The target was an N-acetyltransferase domain-containing protein from Actinomycetes.

Target sequence: MTLRPLVASDVDELERLHADPEVMRHLDPAPVERYLTGGFHAARENRTGRWLGWFELADAGNGDWELGYRLHRDCWGSGYATEGATALVEHAFTACGAQRVVATTMTVNTGSRRVLEKCGLRYVRTVFLDWDDPLPGAEHGDVEYALSRQEWESA

Starting minibinder sequence: MDYDRLLAAFREHARAVREGRPPPASPEDVERAKAFLRTLPRDMRRKFFFIYVREVGPSRDPQDAFIDAFARFVLRNFLDR

Here is the predicted structure of the unmutated complex.
């Protein structure tokens, strides 16, 4: 796949992704401009040029870079998330000066956790938040995963 | 809720963080911050959560971690571009 920063010409594709109720189940998107300035990347399949979704690699301060992704429903379980996330991990360390790549997901999101593990990120901690919008499974907290530059260089 | 008034209440917290100082924390500030987060889309609240996970730790008071994370969240997402 090819990854490039989201730009204004991606807005129709972004809105189409966010209109899918299965992709956005229990979620609601930020204003569009947040995705155009927040380290989000459009993912395209090389063979077909198909717009697959977005990946995030964002400067989170103190040498940390945030990794995230959201793909069209028919892309789930096909290896696309691992491919794009692995490419961004490499980009973070080779081009962005990252000291650590960090990602968070719900504890019960075993699919996302498997992708992070395949990309070389390791479990750091489970954190519980007491705030008002319980999602199914939120009672089990959220997990932080990370990969340091030193760990990445030793692999 | 008056969005601009709520952000104004946290401008000094964001300033403290920008200057490398700990923001003051109180139970009232925590409840105001939770109320503000509740008005945001879930993709925005996940940005706060990402910051909070990195601030929490066994040697840190949870209220201090929460307010510091919220001040950083406000600074990054509403005051700095």
């Amino acid at each position: 796949m090819t990854l490039r920063p989201l730009v204004a010409s991606d807005v129709d594709e972004l809105e189409r992704l966010h209109a899918d109720p299965e992709v956005m189940r229990h979620l609601d998107p930020a204003p569009v401009e947040r995705y155009l300035t927040g380290g989000f990347h459009a993912a395209r399949e090389n063979r077909t040029g198909r717009w697959l979704g977005w990946f995030e690699l964002a400067d989170a301060g103190n040498g940390d870079w945030e990794l995230g992704y959201r793909l069209h429903r028919d892309c789930w379980g096909s290896g696309y998330a691992t491919e794009g996330a692995t490419a961004l991990v490499e980009h973070a360390f080779t081009a962005c000066g990252a000291q650590r790549v960090v990602a968070t997901t719900m504890t019960v999101n075993t699919g996302s956790r498997r992708v992070l593990e395949k990309c070389g990120l390791r479990y750091v901690r489970t954190v519980f938040l007491d705030w008002d919008d319980p999602l199914p499974g939120a009672e089990h907290g959220d997990v932080e995963y990370a990969l340091s530059r030193q760990e990445w260089e030793s692999a | 809720m008056d969005y601009d008034r709520l952000l104004a209440a946290f401008r000094e917290h964001a300033r403290a963080v920008r200057e490398g100082r700990p923001p003051p924390a109180s139970p009232e500030d925590v409840e105001r911050a939770k109320a503000f987060l509740r008005t945001l889309p879930r993709d925005m609240r996940r940005k706060f959560f990402f910051i909070y996970v990195r601030e929490v730790g066994p040697s840190r008071d949870p209220q201090d971690a929460f307010i510091d994370a919220f001040a950083r969240f406000v600074l990054r997402n509403f005051l700095d571009r």

All structures and effects on binding described here were computed, and none was checked by experiment.

## Mutant 1: K34H and F50R

The starting design served as the first template. Its Lys34 hydrogen-bonded to the backbone of target Asp130, and its Phe50, in helix 3, rested against target Ala60, Glu66, Val102 and Thr104. With K34H and F50R, predicted affinity was far lower. No reliable binding pose emerged, so contacts could not explain the drop or assign it to either mutation.

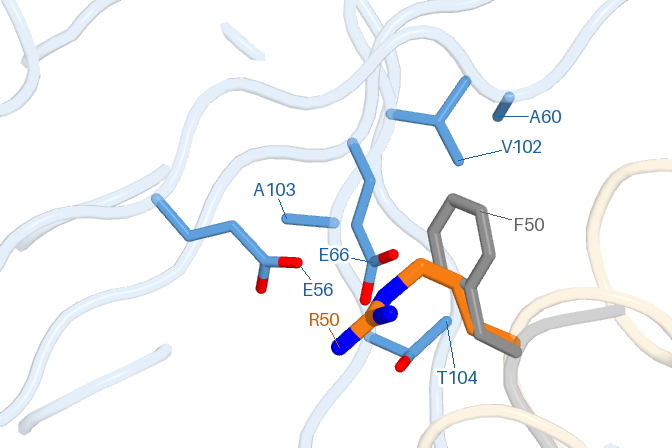
F50R overlaid on the template's pose, with the old side chain gray, the new one orange, and target residues including Glu66, Val102 and Thr104 blue. Throughout, dashed lines are the polar contacts of just the one model drawn; the text counts only contacts that most of the models share.

## Mutant 2: R42H

R42H replaced an arginine at the start of helix 3 that touched target His26, Leu27, Asp28 and Leu135. The mutant ranked higher and became the template. His42 hydrogen-bonded to target Asp28 and Asp133 and lay against Trp131 and Leu135, while the binder shifted position. Its compact polar ring probably suited the space between these two target loops better than a long, flexible side chain.

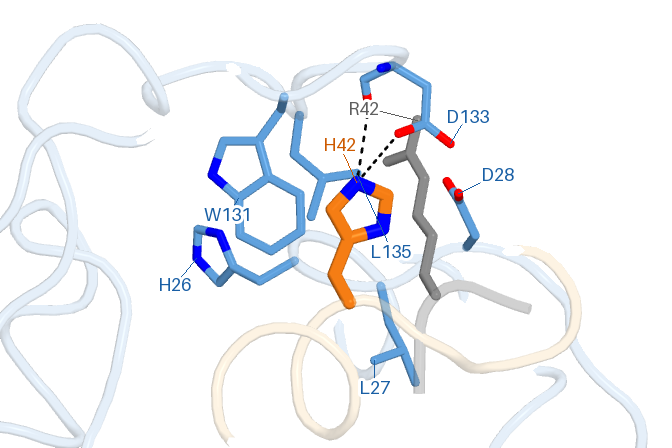
R42H among target His26, Leu27, Asp28, Trp131, Asp133 and Leu135.

## Mutant 3: V53S

Binder Val53, in helix 3, sat against target Arg125 and Val127. Predicted affinity decreased sharply with V53S. The serine still reached both residues and added a hydrogen bond to target Glu144, but the pose moved. The new bond may not have repaid the loss of nonpolar surface.

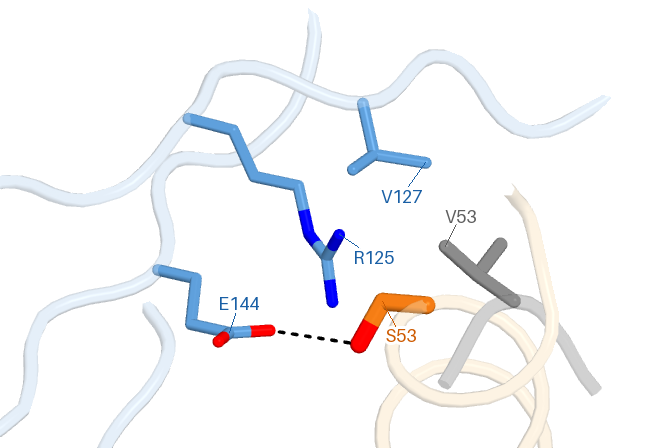
V53S beside target Arg125, Val127 and Glu144.

## Mutant 4: D43E and F78W

Binder Asp43 touched target Leu27, hydrogen-bonded to Tyr35 and formed a salt bridge with Arg70, while Phe78 in binder helix 4 met target Thr37. The predicted effect of D43E with F78W was strongly negative. Glu43 kept both polar partners and added bonds to the target backbone, and Trp78 met target Arg34. The binder shifted, perhaps to accommodate the larger side chains.

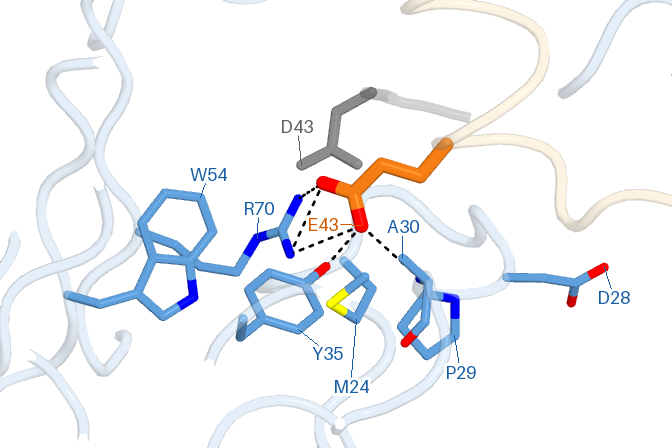
D43E with target Asp28, Pro29, Ala30, Tyr35 and Arg70.

## Mutant 5: P41W and R54Y

P41W altered a loop proline lying against target Ala30, Arg34 and Tyr35. R54Y removed a helix 3 arginine that touched target Val102 and paired with Glu144, close to the like-charged Arg100. This mutant ranked far lower. Its placement on the target was too uncertain to reveal why.

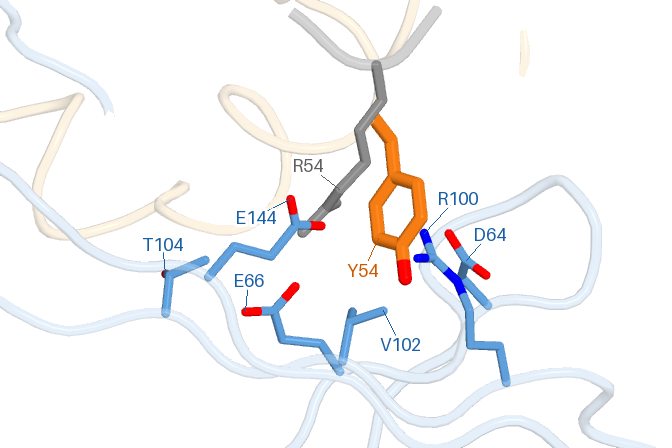
R54Y overlaid on the template's pose, near target Arg100, Val102 and Glu144.

## Mutant 6: Y3R and K47R

Tyr3 in binder helix 1 leaned on target Arg34, and Lys47 in helix 3 formed a salt bridge with target Glu56 and touched Glu66. Y3R with K47R gave much lower predicted affinity. In a shifted pose, Arg3 found no lasting partner, while Arg47 kept the bridge but approached target Arg34. Positive charge directed toward that arginine may have been unfavorable.

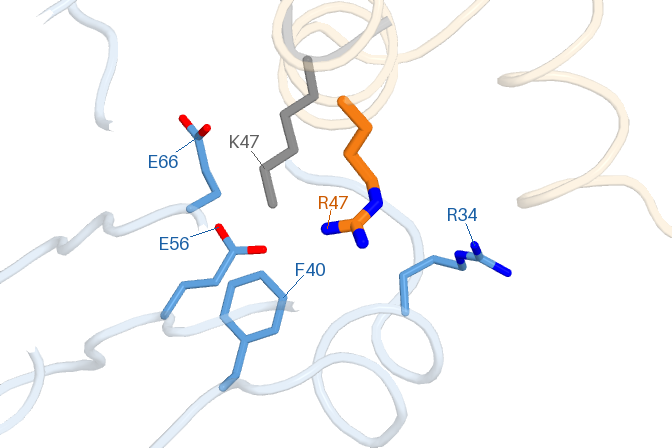
K47R with target Arg34, Phe40, Glu56 and Glu66.

## Mutant 7: D43E and R54D

D43E again lengthened the acid held by target Tyr35 and Arg70, and R54D reversed the charge paired with target Glu144. Predicted affinity decreased greatly. Glu43 retained both partners, whereas Asp54 bridged to target Arg125 but lay near the negative Glu144. Repulsion there was a plausible cost, although D43E could also have contributed.

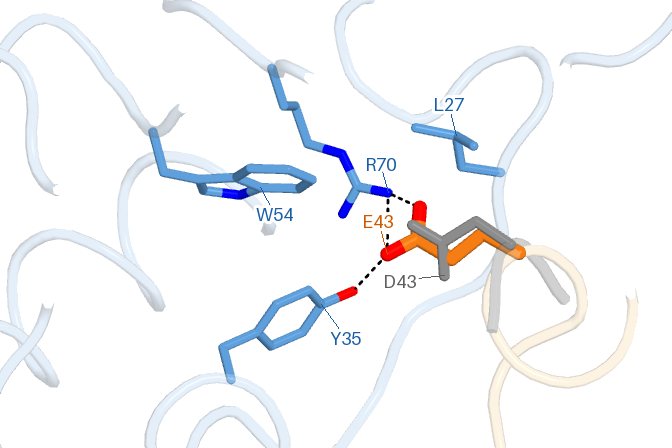
D43E beside target Leu27, Tyr35, Trp54 and Arg70.

## Mutant 8: R81L

The binder's last residue, Arg81, touched target Thr37 and Gly38 and hydrogen-bonded to the latter's backbone. R81L ranked lower than the template. Leucine made no persistent contact and the pose changed, suggesting that arginine had helped tether this end of the chain.

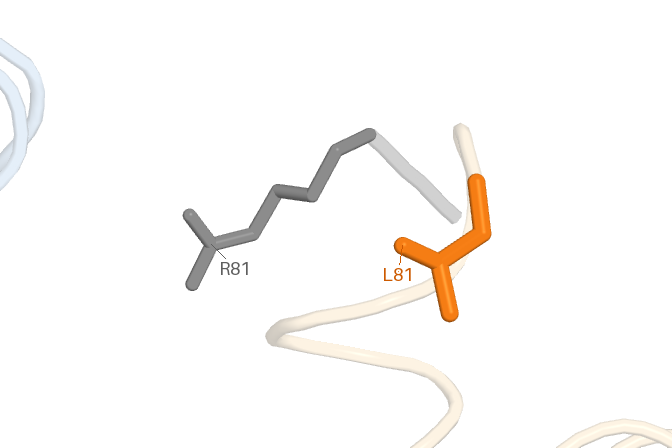
R81L, with the old binder overlaid on the new pose and no target residue near enough to show.

## Mutant 9: M44I and Q63F

Met44 in binder helix 3 contacted target Arg34, Tyr35 and Phe40, while Gln63 in helix 4 had no regular partner. The predicted effect of M44I with Q63F was positive, and both joined R42H in the template.

Ile44 touched only target Arg34, but Phe63 settled against target Leu129, Asp130 and Trp131. The binder also moved, bringing its Arg11 and Arg15 into hydrogen bonds with target Ala60 and Asn62, respectively. Aromatic packing on the Trp131 loop was a likely benefit, though neither mutation was tried alone.

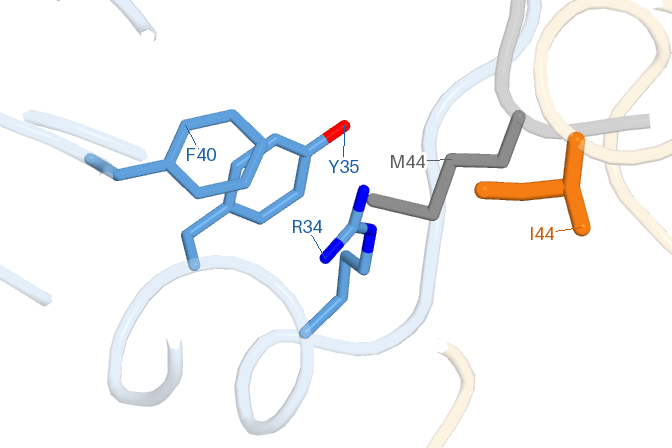
M44I with target Arg34, Tyr35 and Phe40.

## Mutant 10: R15F and D43T

In the new template, Arg15 bonded to target Asn62, and Asp43 touched target Leu27 near the like-charged Asp28. R15F with D43T left predicted affinity essentially unchanged, and neither was kept. Phe15 lost contact, while Thr43 stayed against target Leu27. Either both changes mattered little, or relief of repulsion offset the lost hydrogen bond.

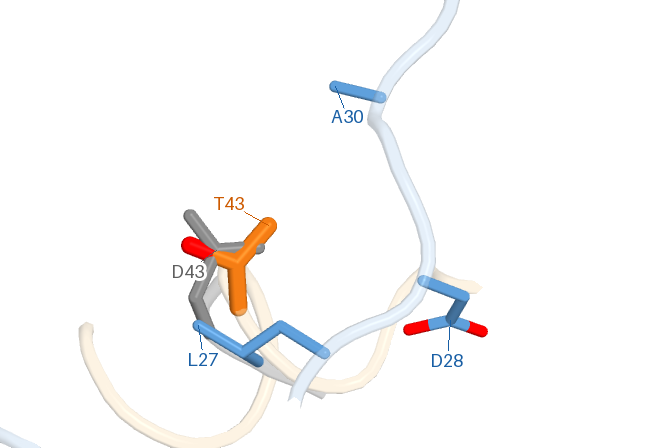
D43T near target Leu27, Asp28 and Ala30.

## Mutant 11: R46F and V53T

R46F replaced a helix 3 arginine that hydrogen-bonded to target Thr104, paired with Asp142 and touched Thr105 and Leu129. V53T changed a valine that now only grazed target Arg125. The mutant ranked far below the template. Phe46 lay against target Leu129, Trp131 and Asp142 without the polar bonds, and Thr53 sat much as valine had. Losing arginine's network seemed the likelier cause, but added polarity at 53 could not be excluded.

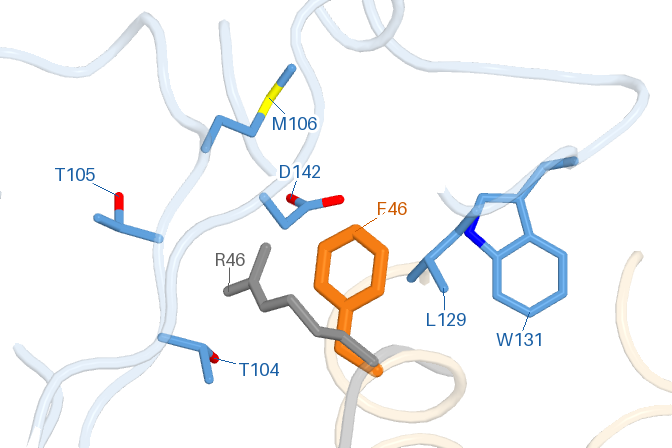
R46F among target Thr104, Leu129, Trp131 and Asp142.

## Mutant 12: F50R and F63I

Binder Phe50 covered target Thr104, Arg125, Val127 and Glu144, and binder Phe63 lay along target residues 129 to 131. Predicted affinity was much lower with F50R and F63I. Arg50 formed a salt bridge with target Glu66 and a hydrogen bond with Thr104, while Ile63 stayed on the loop. These contacts apparently could not replace the broad packing of one or both rings.

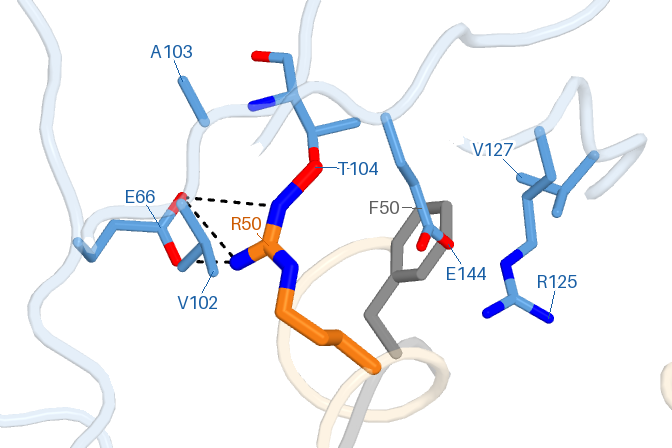
F50R with target Glu66, Val102, Thr104, Arg125, Val127 and Glu144.

## Mutant 13: R38S

Arg38 in binder helix 2 touched target Asp132 and Asp133, forming a salt bridge with the former. R38S ranked about level with the template and was not adopted. Serine merely brushed target Asp133. The bridge was probably worth little, as is common where water competes for the charges.

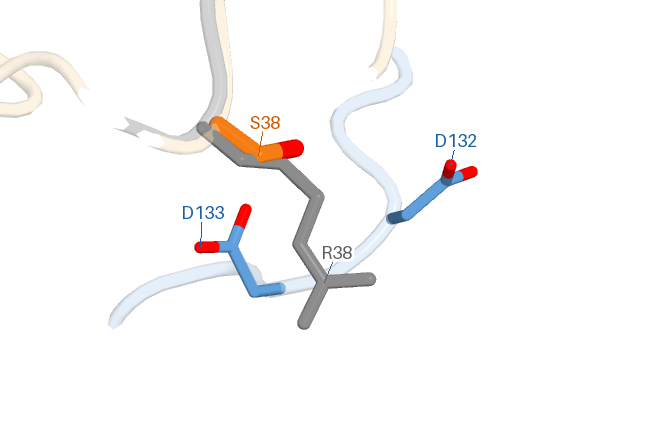
R38S beside target Asp132 and Asp133.

## Mutant 14: R38A and R54F

R38A and R54F removed the arginines paired with target Asp132 and Glu144, respectively. Their predicted effect was strongly negative, and the model gave no trustworthy pose. Because position 38 had just tolerated a small side chain, suspicion fell mainly on R54F.

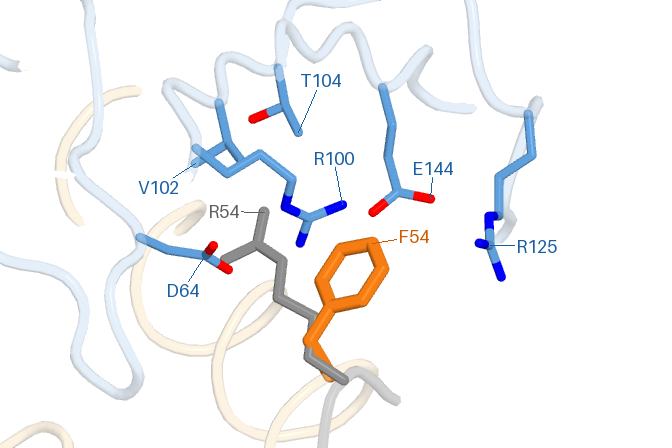
R54F with target Arg100, Val102, Arg125 and Glu144.

## Mutant 15: Y3D and R54N

Binder Tyr3 rested on target Pro31 and Arg34, and binder Arg54 reached across target Val102 to Glu144. With Y3D and R54N, predicted affinity decreased steeply. Asp3 gained a salt bridge to target Arg34, and Asn54 hydrogen-bonded to target Arg125 and Glu144. The cost may have come from losing the ring at 3, the charge at 54, or both.

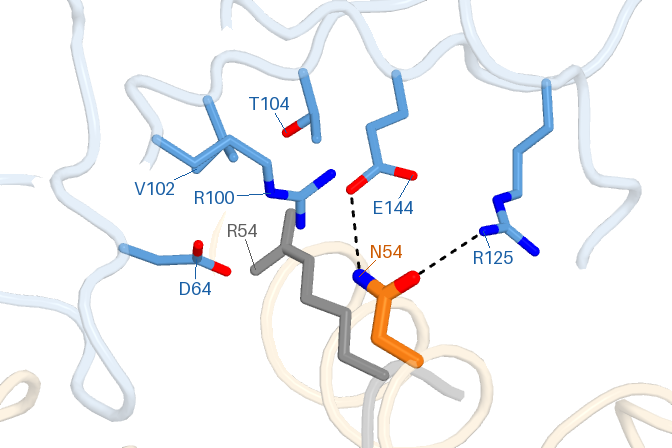
R54N near target Val102, Arg125 and Glu144.

## Mutant 16: R54V and F63N

R54V took away the partner of target Glu144, and F63N replaced the ring lying on target Leu129, Asp130 and Trp131. The mutant ranked lower. Val54 hardly reached the target, while Asn63 left Trp131 and hydrogen-bonded to the backbone of target Phe128 and Asp130. Those bonds might explain why the drop was milder than in the other mutants lacking Arg54.

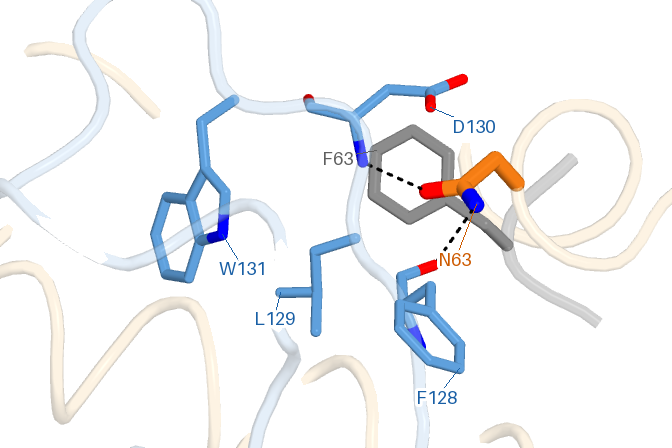
F63N along target Phe128, Leu129, Asp130 and Trp131.

## Mutant 17: R38K

R38K shortened the basic side chain that touched target Asp132 and Asp133. The predicted effect was roughly neutral, so the template kept arginine. Lysine contacted both acids without a salt bridge, again suggesting that the bridge was dispensable.

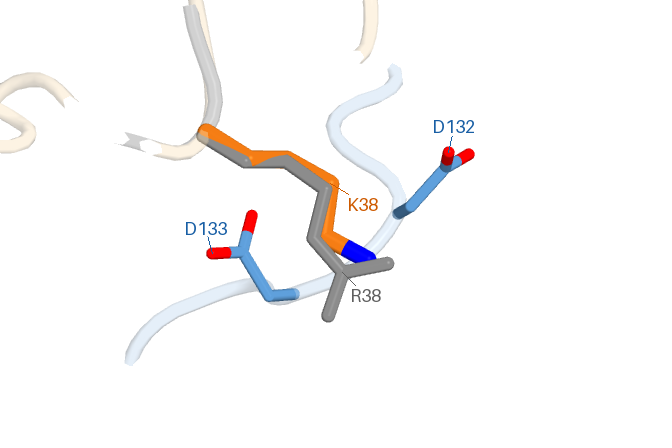
R38K beside target Asp132 and Asp133.

## Mutant 18: K47E and E55R

K47E and E55R reversed two charges in helix 3. Lys47 had bridged target Glu56 and Glu66 near Arg34, and Glu55 had hydrogen-bonded to target Asn62. Predicted affinity came out far lower. Glu47 paired with target Arg34 but faced Glu56, Arg55 made only glancing contacts, and binder Arg46 lost its bonds to target Thr104. Placing an acid beside the target's glutamates was probably costly, though E55R may have shared the blame.

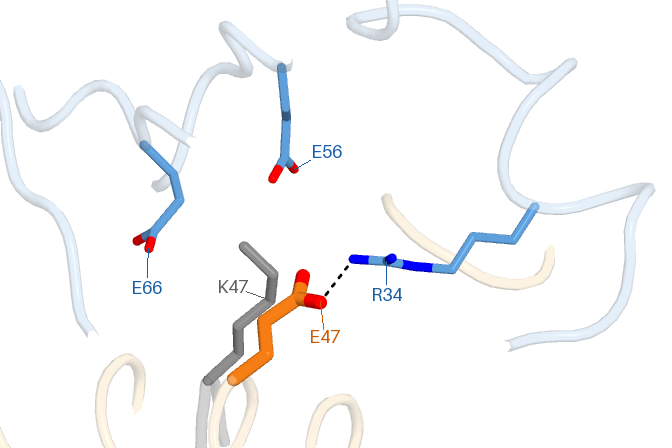
K47E among target Arg34, Glu56 and Glu66.

## Mutant 19: K34R and V53L

Lys34 in binder helix 2 had no stable contact in this template, and binder Val53 only skimmed target Arg125. Predicted affinity increased with K34R and V53L, and both were kept. The binder's new Arg34 hydrogen-bonded to the backbone of target Asp130, and Leu53 packed against target Arg125. Extra reach plausibly helped at either site, but their contributions were not separated.

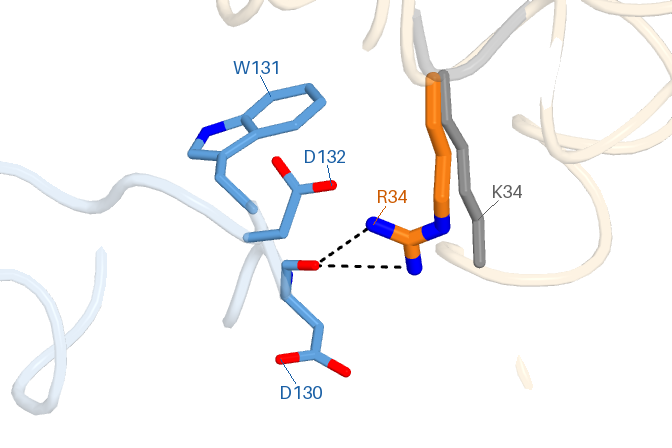
K34R beside target Asp130, Trp131 and Asp132.

## The resulting design

Mutant 19 was the best design overall. Carrying K34R, R42H, M44I, V53L and Q63F, it ranked far higher than the starting binder, and its interface was modeled with confidence.

Final sequence: MDYDRLLAAFREHARAVREGRPPPASPEDVERARAFLRTLPHDIRRKFFFIYLREVGPSRDPFDAFIDAFARFVLRNFLDR

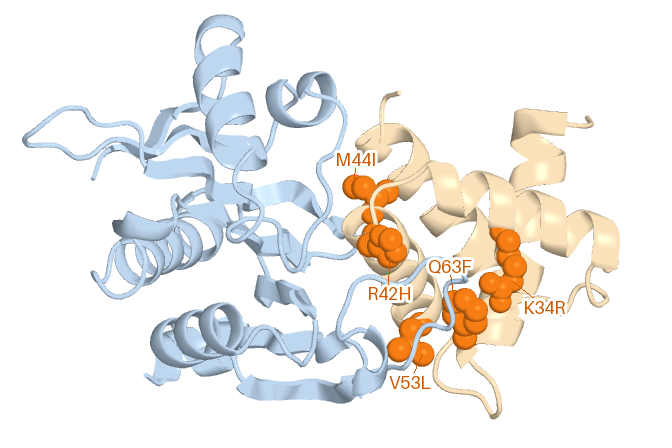
The final complex, with the target pale blue, the binder pale orange and the side chains that differ from the start shown as orange spheres.

## What this target wants from a binder

The predictions favored an interface carried by binder helix 3, with positive side chains meeting acids on the target's strands. Binder Arg46 paired with target Asp142, Lys47 with target Glu56 and Glu66, and Arg54 with target Glu144. Nonpolar packing accompanied these charges, with binder Phe50 over target Thr104 and Val127, and binder Leu53 against target Arg125.

Around the target's Trp131 loop, the models preferred a binder with histidine at 42, phenylalanine at 63 and arginine at 34. Only His42 was shown to help on its own, since Phe63 arrived with Ile44, and Arg34 with Leu53. Binder position 38 tolerated serine or lysine, and R15F with D43T made little difference.

The predictions argued against serine at binder position 53 and leucine at 81. Paired mutations, whose effects were harder to assign, also warned against replacing Arg46, Lys47 or Arg54, putting a charge in place of Tyr3 or Phe50, and enlarging Pro41 or Asp43. A new hydrogen bond or salt bridge often came with lower predicted affinity when existing packing or charge pairing was given up for it.